Biochemist: The target is 2-dehydro-3-deoxy-6-phosphogalactonate aldolase from Campylobacterales, and the binder is an antibody Fv, numbered sequentially along each chain.

Target sequence: MNYNEVLDETRLIAILRGITPSEILGVAKILVKSGFKIIEVPLNSPDAFKSIKMLVDEYKNDKDIFIGAGTVCTVKDVETLKETGASLVISPNVDAEVIKRSRELNLISSPGFLTPSEAYIAIKAGAHSLKLFPFKRFGIGYYNDIKVIIPKEYPLVVVGGVDEENISTLLEEGVEYFGLGSSLYKPSMDLGLLKTKADFFVKAIKNYYD

Starting heavy and light chains: VH: QVQLQHSGGGLEQPGGSLRISCAASGFTFKNSGFSWVRQAPGKGLQWVSTINMKDGTTHYADSVRGRFTVSRDTSKNMVYLQMNSLRVEDTALYYCVKHRGRKFFWGQGTLVTVSS VL: DIQMTQSPATLSVSPGETVTLSCRASQSVRRDVAWYRHKAGQAPMILVSGGRKLRSGAPARFSGSGYGTEFTLTITSLQSEDFAVYYCLQYFNPELTFGQGTKVEVK

Structural biologist: Both the structures and the direction of every binding change here come from computation, and no measurement has confirmed them.

Biochemist: Trial 1 is light F92L, in CDR-L3. In the starting design, light Phe92 makes a backbone hydrogen bond to target Lys152 and rests its ring against the same residue. What does leucine do there?

Structural biologist: It is expected to make little difference, so the starting design stays the running best. Light Leu92 keeps only a slight contact with Lys152, and the backbone hydrogen bond is gone. Across the interface, heavy Lys30 loses its salt bridge with target Glu173, while light Arg30 gains one with Glu176. Leucine has no aromatic ring to lay against the lysine, which may explain the weaker local contact. The contacts don't explain why losing it costs so little.

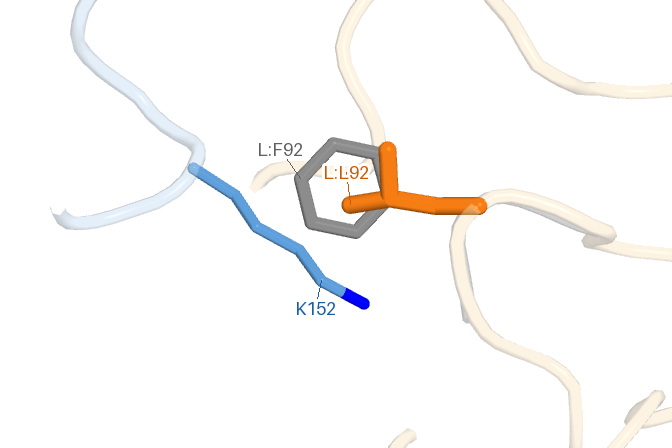
Close-up of light F92L beside target Lys152, with the old side chain in gray, the new one in orange and the target's residue in blue. Dashes in these pictures mark polar contacts in a single prediction; the text goes by what most predictions agree on, which may be fewer bonds.

Biochemist: Trial 2 is light R30H, in CDR-L1. Light Arg30 forms a salt bridge with target Asp8, hydrogen bonds to the backbone of Lys152 and Glu153 and to Tyr177, and lies against Glu153 and Pro155. Can histidine take over?

Structural biologist: This change is expected to hurt, and it is not kept. The model cannot place light His30 reliably, so none of arginine's contacts can be assumed to survive. Histidine is shorter and mostly uncharged at neutral pH, which probably makes it a poorer partner for Asp8.

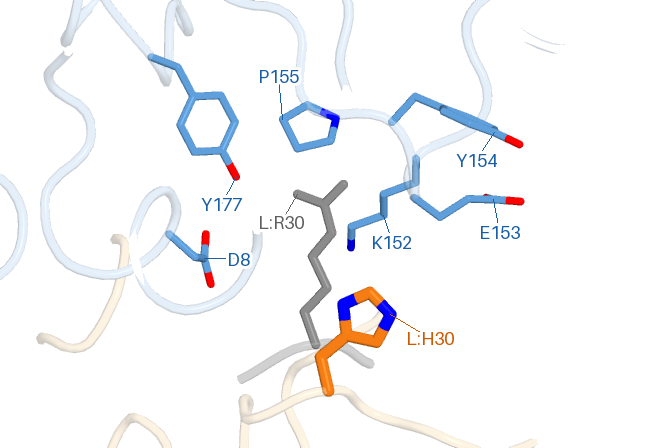
Close-up of light R30H with target residues Asp8, Lys152, Glu153, Tyr154, Pro155 and Tyr177.

Biochemist: Trial 3 moves to CDR-H3 with heavy R100M. Heavy Arg100 pairs with target Glu172 through a salt bridge and packs against Tyr208. What happens when the charge goes but the length largely stays?

Structural biologist: Predicted binding is about level, and the running best is unchanged. Heavy Met100 still lies against Tyr208 but can no longer pair with Glu172. A plausible reading is that the nonpolar contact with the tyrosine makes up for the lost charge, or that this salt bridge was worth little to begin with.

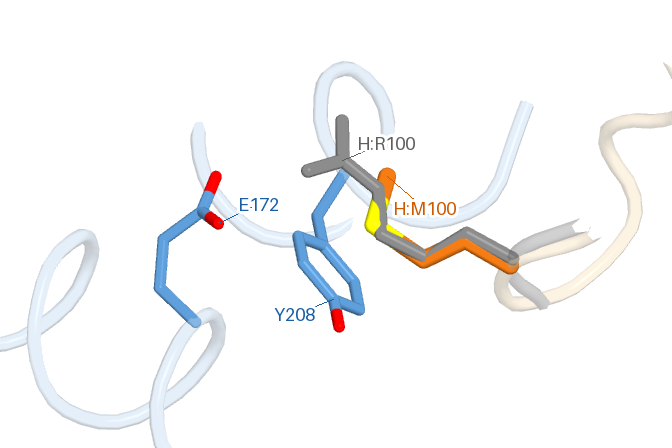
Close-up of heavy R100M with target residues Glu172 and Tyr208.

Biochemist: Trial 4 makes two changes in CDR-H1, heavy K30R + N31D. Heavy Lys30 has a salt bridge with target Glu173. Heavy Asn31 hydrogen bonds to the backbone of Leu171 and to Tyr208, and sits against Glu172. How does the pair fare?

Structural biologist: Together they are expected to hurt, so neither is carried forward. Neither new side chain has a dependable position in the model. Heavy Asp31 puts a negative charge near target Glu172 and Glu173, and repulsion is a likely cost. Still, the trial changes both positions at once and cannot assign the blame.

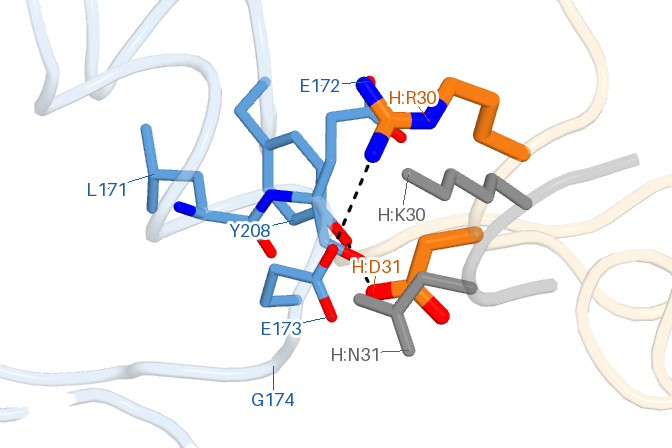
Close-up of heavy K30R + N31D with target residues Leu171, Glu172, Glu173, Gly174 and Tyr208.

Biochemist: Trial 5 is light R31L, in CDR-L1. Light Arg31 forms a salt bridge with target Glu9 and leans on both Asp8 and Glu9. What does an uncharged leucine do beside two acids?

Structural biologist: It is expected to help a great deal, and the design with light Leu31 becomes the running best. Leucine gives up the salt bridge and settles against Asp8. Elsewhere, light Arg52 gains a salt bridge with target Glu5 and light Arg55 gains one with Asp210, while heavy Lys30 loses its pairing with Glu173 and light Lys53 its contact with Asp210. One possible reason is that removing a positive charge from a crowded basic patch on the light chain relieves repulsion there. The local contacts alone would not have suggested so large a gain.

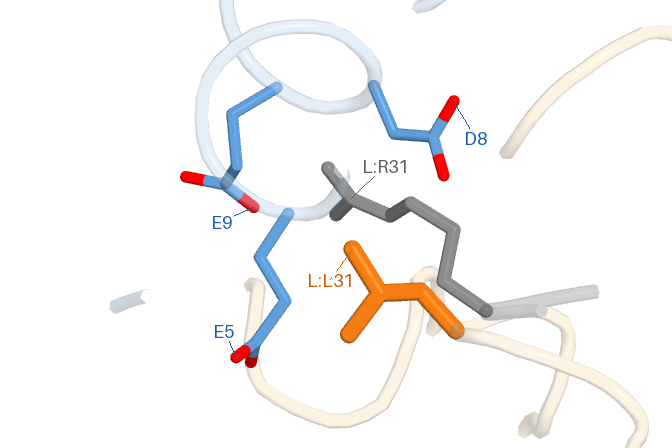
Close-up of light R31L with target residues Glu5, Asp8 and Glu9.

Biochemist: Trial 6 is heavy K30R by itself, in CDR-H1, on the design with light Leu31. Heavy Lys30 now has only a glancing contact with target Glu172. Does arginine reach further?

Structural biologist: No real change is expected, and lysine stays in the running best. Heavy Arg30 has the same marginal contact with Glu172. Both side chains are long and positively charged, so it makes sense that one substitutes for the other.

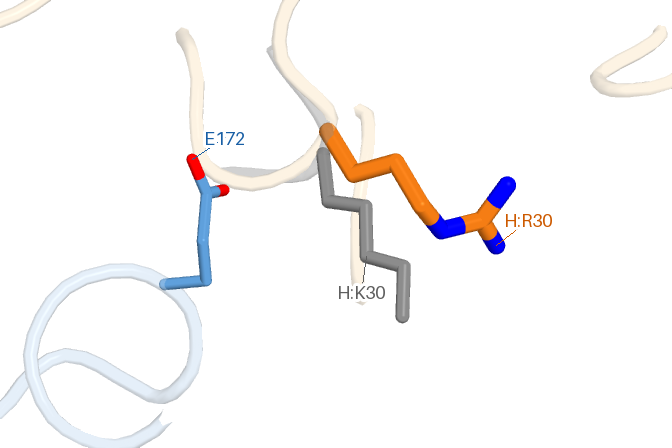
Close-up of heavy K30R with target residue Glu172.

Biochemist: Trial 7 is heavy G101A, in CDR-H3. Heavy Gly101 has no side chain and only grazes target Tyr209. What does a single methyl group do?

Structural biologist: The change is expected to help, and heavy Ala101 joins light Leu31 in the running best. Alanine now packs against both Tyr208 and Tyr209 of the target. Light Arg52 also shifts, touching Glu5 where it had touched Met1. The methyl group probably helps by adding a little nonpolar surface against the two aromatic rings.

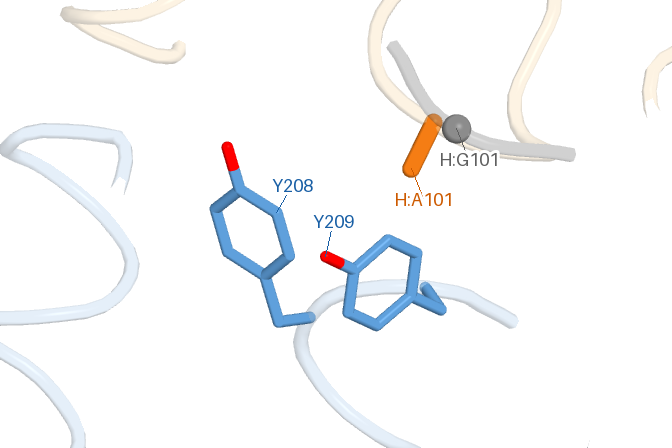
Close-up of heavy G101A with target residues Tyr208 and Tyr209.

Biochemist: Trial 8 returns to CDR-L1 with light R30F. In the running best, light Arg30 keeps its salt bridge with target Asp8, its hydrogen bonds to the Lys152 backbone and to Tyr177, and its contact with Pro155. Could an aromatic ring fill that space?

Structural biologist: Phenylalanine is expected to hurt badly, so arginine stays. The model gives light Phe30 no trustworthy placement. The ring has neither a charge for Asp8 nor a polar group for the hydrogen bonds, which is the likeliest reason.

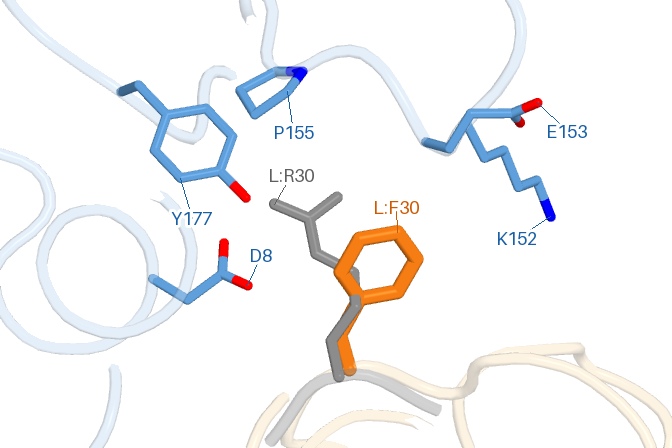
Close-up of light R30F with target residues Asp8, Lys152, Glu153, Pro155 and Tyr177.

Biochemist: Trial 9 is light R52I, in CDR-L2. Light Arg52 packs along target Glu5 and forms a salt bridge with it. What if that side chain becomes nonpolar?

Structural biologist: A large loss is predicted, and the change is dropped. Light Ile52 turns up against Met1 of the target instead, a reasonable nonpolar match, but nothing replaces the pairing with Glu5. Losing a positive charge opposite an acid probably outweighs the new contact.

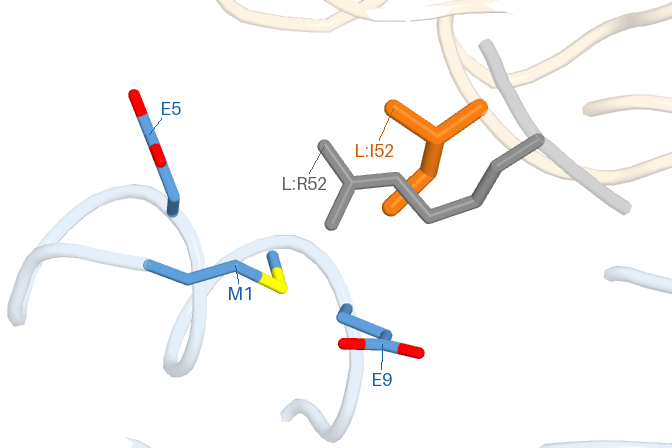
Close-up of light R52I with target residues Met1, Glu5 and Glu9.

Biochemist: Trial 10 is light F92M, back in CDR-L3. Light Phe92 still has its backbone hydrogen bond to target Lys152 and its ring against that residue. Is methionine a fair replacement?

Structural biologist: It is expected to hurt, and phenylalanine stays. Light Met92 holds no steady contact with the target, and heavy Arg102 loses a hydrogen bond to the backbone of Asp8. Methionine lacks the flat aromatic face that lies on Lys152, which may be part of the reason. Leucine lacks it too, though, and came out about level in the starting design, so the contacts don't settle the matter.

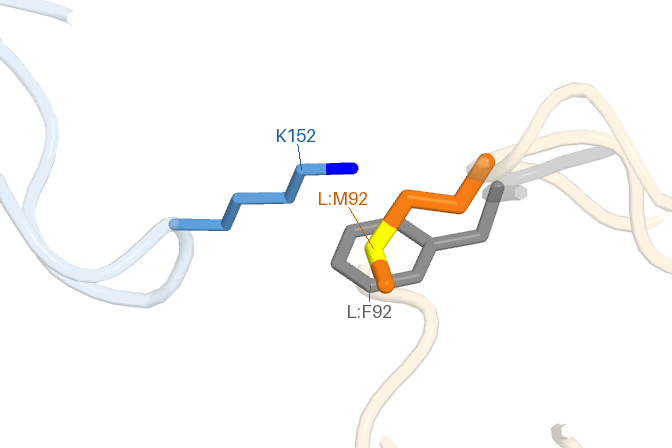
Close-up of light F92M with target residue Lys152.

Biochemist: Trial 11 pairs heavy F29Y, in CDR-H1, with light F92W, in CDR-L3. Heavy Phe29 has only a slight contact with target Glu172, and light Phe92 holds Lys152 as before. What does the combination do?

Structural biologist: The pair is expected to help, and both changes enter the running best. Heavy Tyr29 touches Glu172 as lightly as phenylalanine did. Light Trp92 keeps the backbone hydrogen bond to Lys152 and the packing on it. On the heavy chain, Lys30 regains its salt bridge with Glu173, Asn31 gains a backbone hydrogen bond to Glu172, and Lys54 packs on Glu173. Tryptophan's broader aromatic surface may suit Lys152, but no trial separates the two changes, so neither can claim the gain.

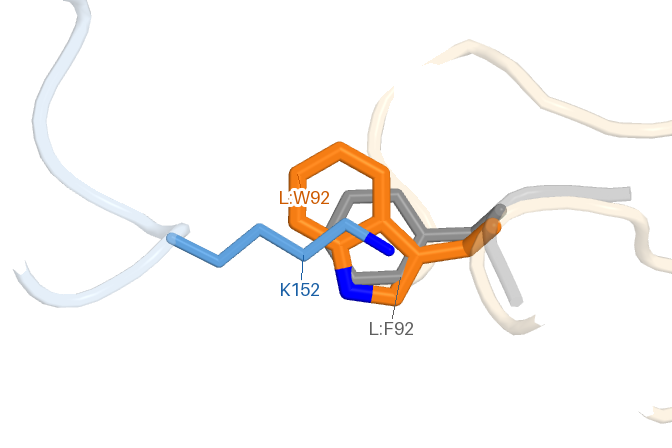
Close-up of light F92W with target residue Lys152.

Biochemist: Trial 12 is light L31V, in CDR-L1. Light Leu31 now packs against both Asp8 and Glu9 of the target. Does the shorter, branched valine manage the same?

Structural biologist: It is expected to hurt badly, and leucine stays. Light Val31 still meets Asp8 but no longer Glu9. Nearby, light Tyr67 loses its hydrogen bond to Asp8, while light Arg30 picks up a contact with Pro155. Valine is probably too short to cover both acidic residues, though the size of the loss seems larger than that one contact would imply.

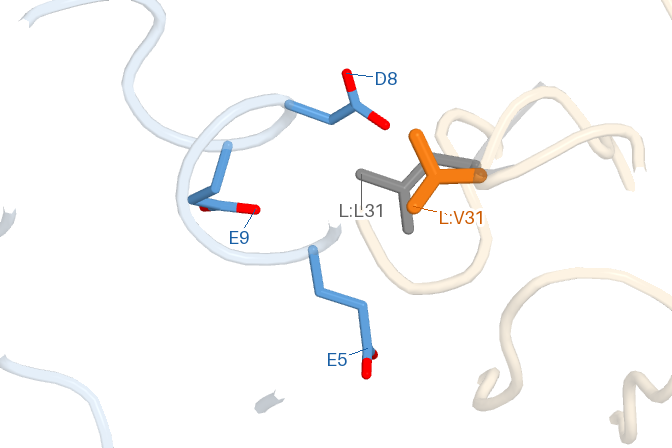
Close-up of light L31V with target residues Glu5, Asp8 and Glu9.

Biochemist: Trial 13 is heavy K103L, in CDR-H3. Heavy Lys103 hydrogen bonds to the backbone of target Asn207 and lies against Asp210. What does leucine make of that spot?

Structural biologist: The change is expected to hurt, so the running best keeps lysine. Heavy Leu103 has only faint contact with Tyr209 and Asp210, and the hydrogen bond to Asn207 is lost. A nonpolar side chain can neither hydrogen bond nor answer the charge of Asp210, which fits the result.

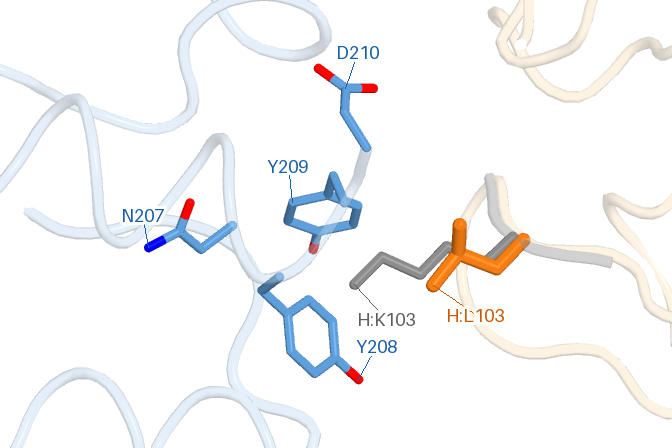
Close-up of heavy K103L with target residues Asn207, Tyr208, Tyr209 and Asp210.

Biochemist: Trial 14 tries heavy K103Y at the same position, where lysine has its hydrogen bond to the Asn207 backbone and its contact with Asp210. Tyrosine can at least form hydrogen bonds. Is that enough?

Structural biologist: Apparently not: tyrosine too is expected to hurt, and lysine stays. Heavy Tyr103 hydrogen bonds to the backbone of Asp210 and packs on that residue, but leaves Asn207. Light Tyr67 gains contacts with Asn4 and Asp8, while heavy Asn31, Lys54 and Arg102 each lose one with the target. Tyrosine brings no positive charge to the acidic Asp210, a likely shortfall.

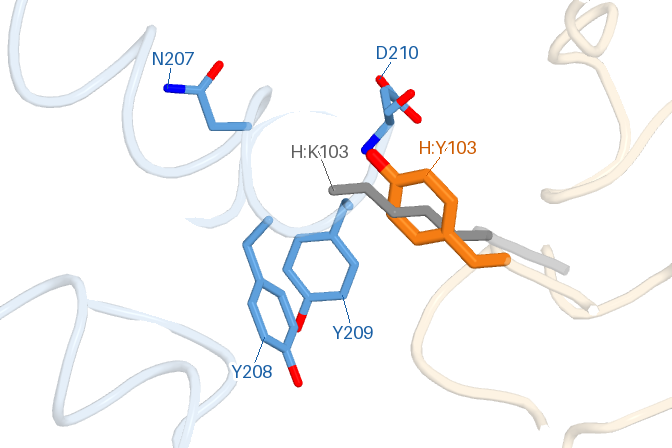
Close-up of heavy K103Y with target residues Asn207, Tyr208, Tyr209 and Asp210.

Biochemist: Trial 15 makes two changes in CDR-H3, heavy A101Y + K103M. Heavy Ala101 packs on target Tyr208 and Tyr209, and heavy Lys103 has the contacts just described. What does the pair do?

Structural biologist: Together they are expected to hurt badly, and neither is kept. Heavy Tyr101 touches Tyr209 but not Tyr208, and heavy Met103 stays against Asp210 without the hydrogen bond to Asn207. Heavy Arg100 also loses its salt bridge with Glu172. Tyrosine may be too bulky where alanine fits, and methionine lacks lysine's charge, but the trial can't divide the loss between them.

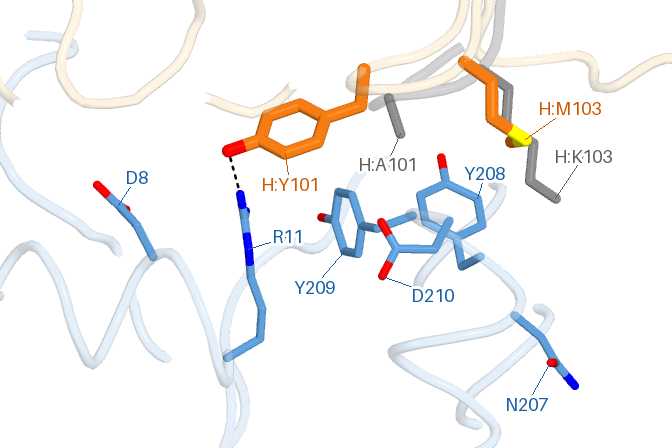
Close-up of heavy A101Y + K103M with target residues Asp8, Arg11, Asn207, Tyr208, Tyr209 and Asp210.

Biochemist: That was the last trial. Which design stands as the overall best?

Structural biologist: It is the one from trial 11, carrying light R31L, heavy G101A, heavy F29Y and light F92W. It is predicted to bind far better than the start.

Final heavy and light chains: VH: QVQLQHSGGGLEQPGGSLRISCAASGFTYKNSGFSWVRQAPGKGLQWVSTINMKDGTTHYADSVRGRFTVSRDTSKNMVYLQMNSLRVEDTALYYCVKHRARKFFWGQGTLVTVSS VL: DIQMTQSPATLSVSPGETVTLSCRASQSVRLDVAWYRHKAGQAPMILVSGGRKLRSGAPARFSGSGYGTEFTLTITSLQSEDFAVYYCLQYWNPELTFGQGTKVEVK

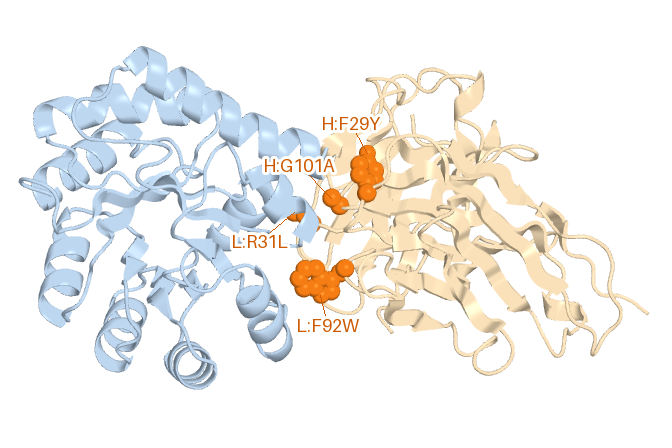
The whole final complex, with the target in pale blue, the binder in pale orange and the side chains that differ from the start as orange spheres.

Biochemist: So what does this target want from a binder?

Structural biologist: The predictions favor positive charge placed opposite particular acids. Light Arg30 faces Asp8, and both histidine and phenylalanine are expected to hurt there. Light Arg52 faces Glu5, and isoleucine is expected to cost a lot. Heavy Lys103 serves Asn207 and Asp210; leucine and tyrosine each look worse, and methionine was tried only alongside another change.

Biochemist: Then is more positive charge always better?

Structural biologist: No. At light 31, leucine is favored over arginine despite the acids nearby, and also over the shorter valine. At heavy 100, methionine does about as well as arginine, and at heavy 30, lysine and arginine look interchangeable.

Biochemist: And the remaining positions?

Structural biologist: Heavy 101 favors a small nonpolar side chain against Tyr208 and Tyr209. Alanine improves on glycine, while tyrosine is doubtful, having been tested only in a pair. Light 92 seems to suit an aromatic residue on Lys152: methionine looks worse and leucine about level, but tryptophan's benefit is tangled up with heavy F29Y. An acid at heavy 31, near Glu172 and Glu173, is best avoided, though that caution also rests on a paired trial. Heavy Lys54 and Arg102 and light Arg55 also contact acidic residues in the final model, but no trial changes them, so their importance remains open.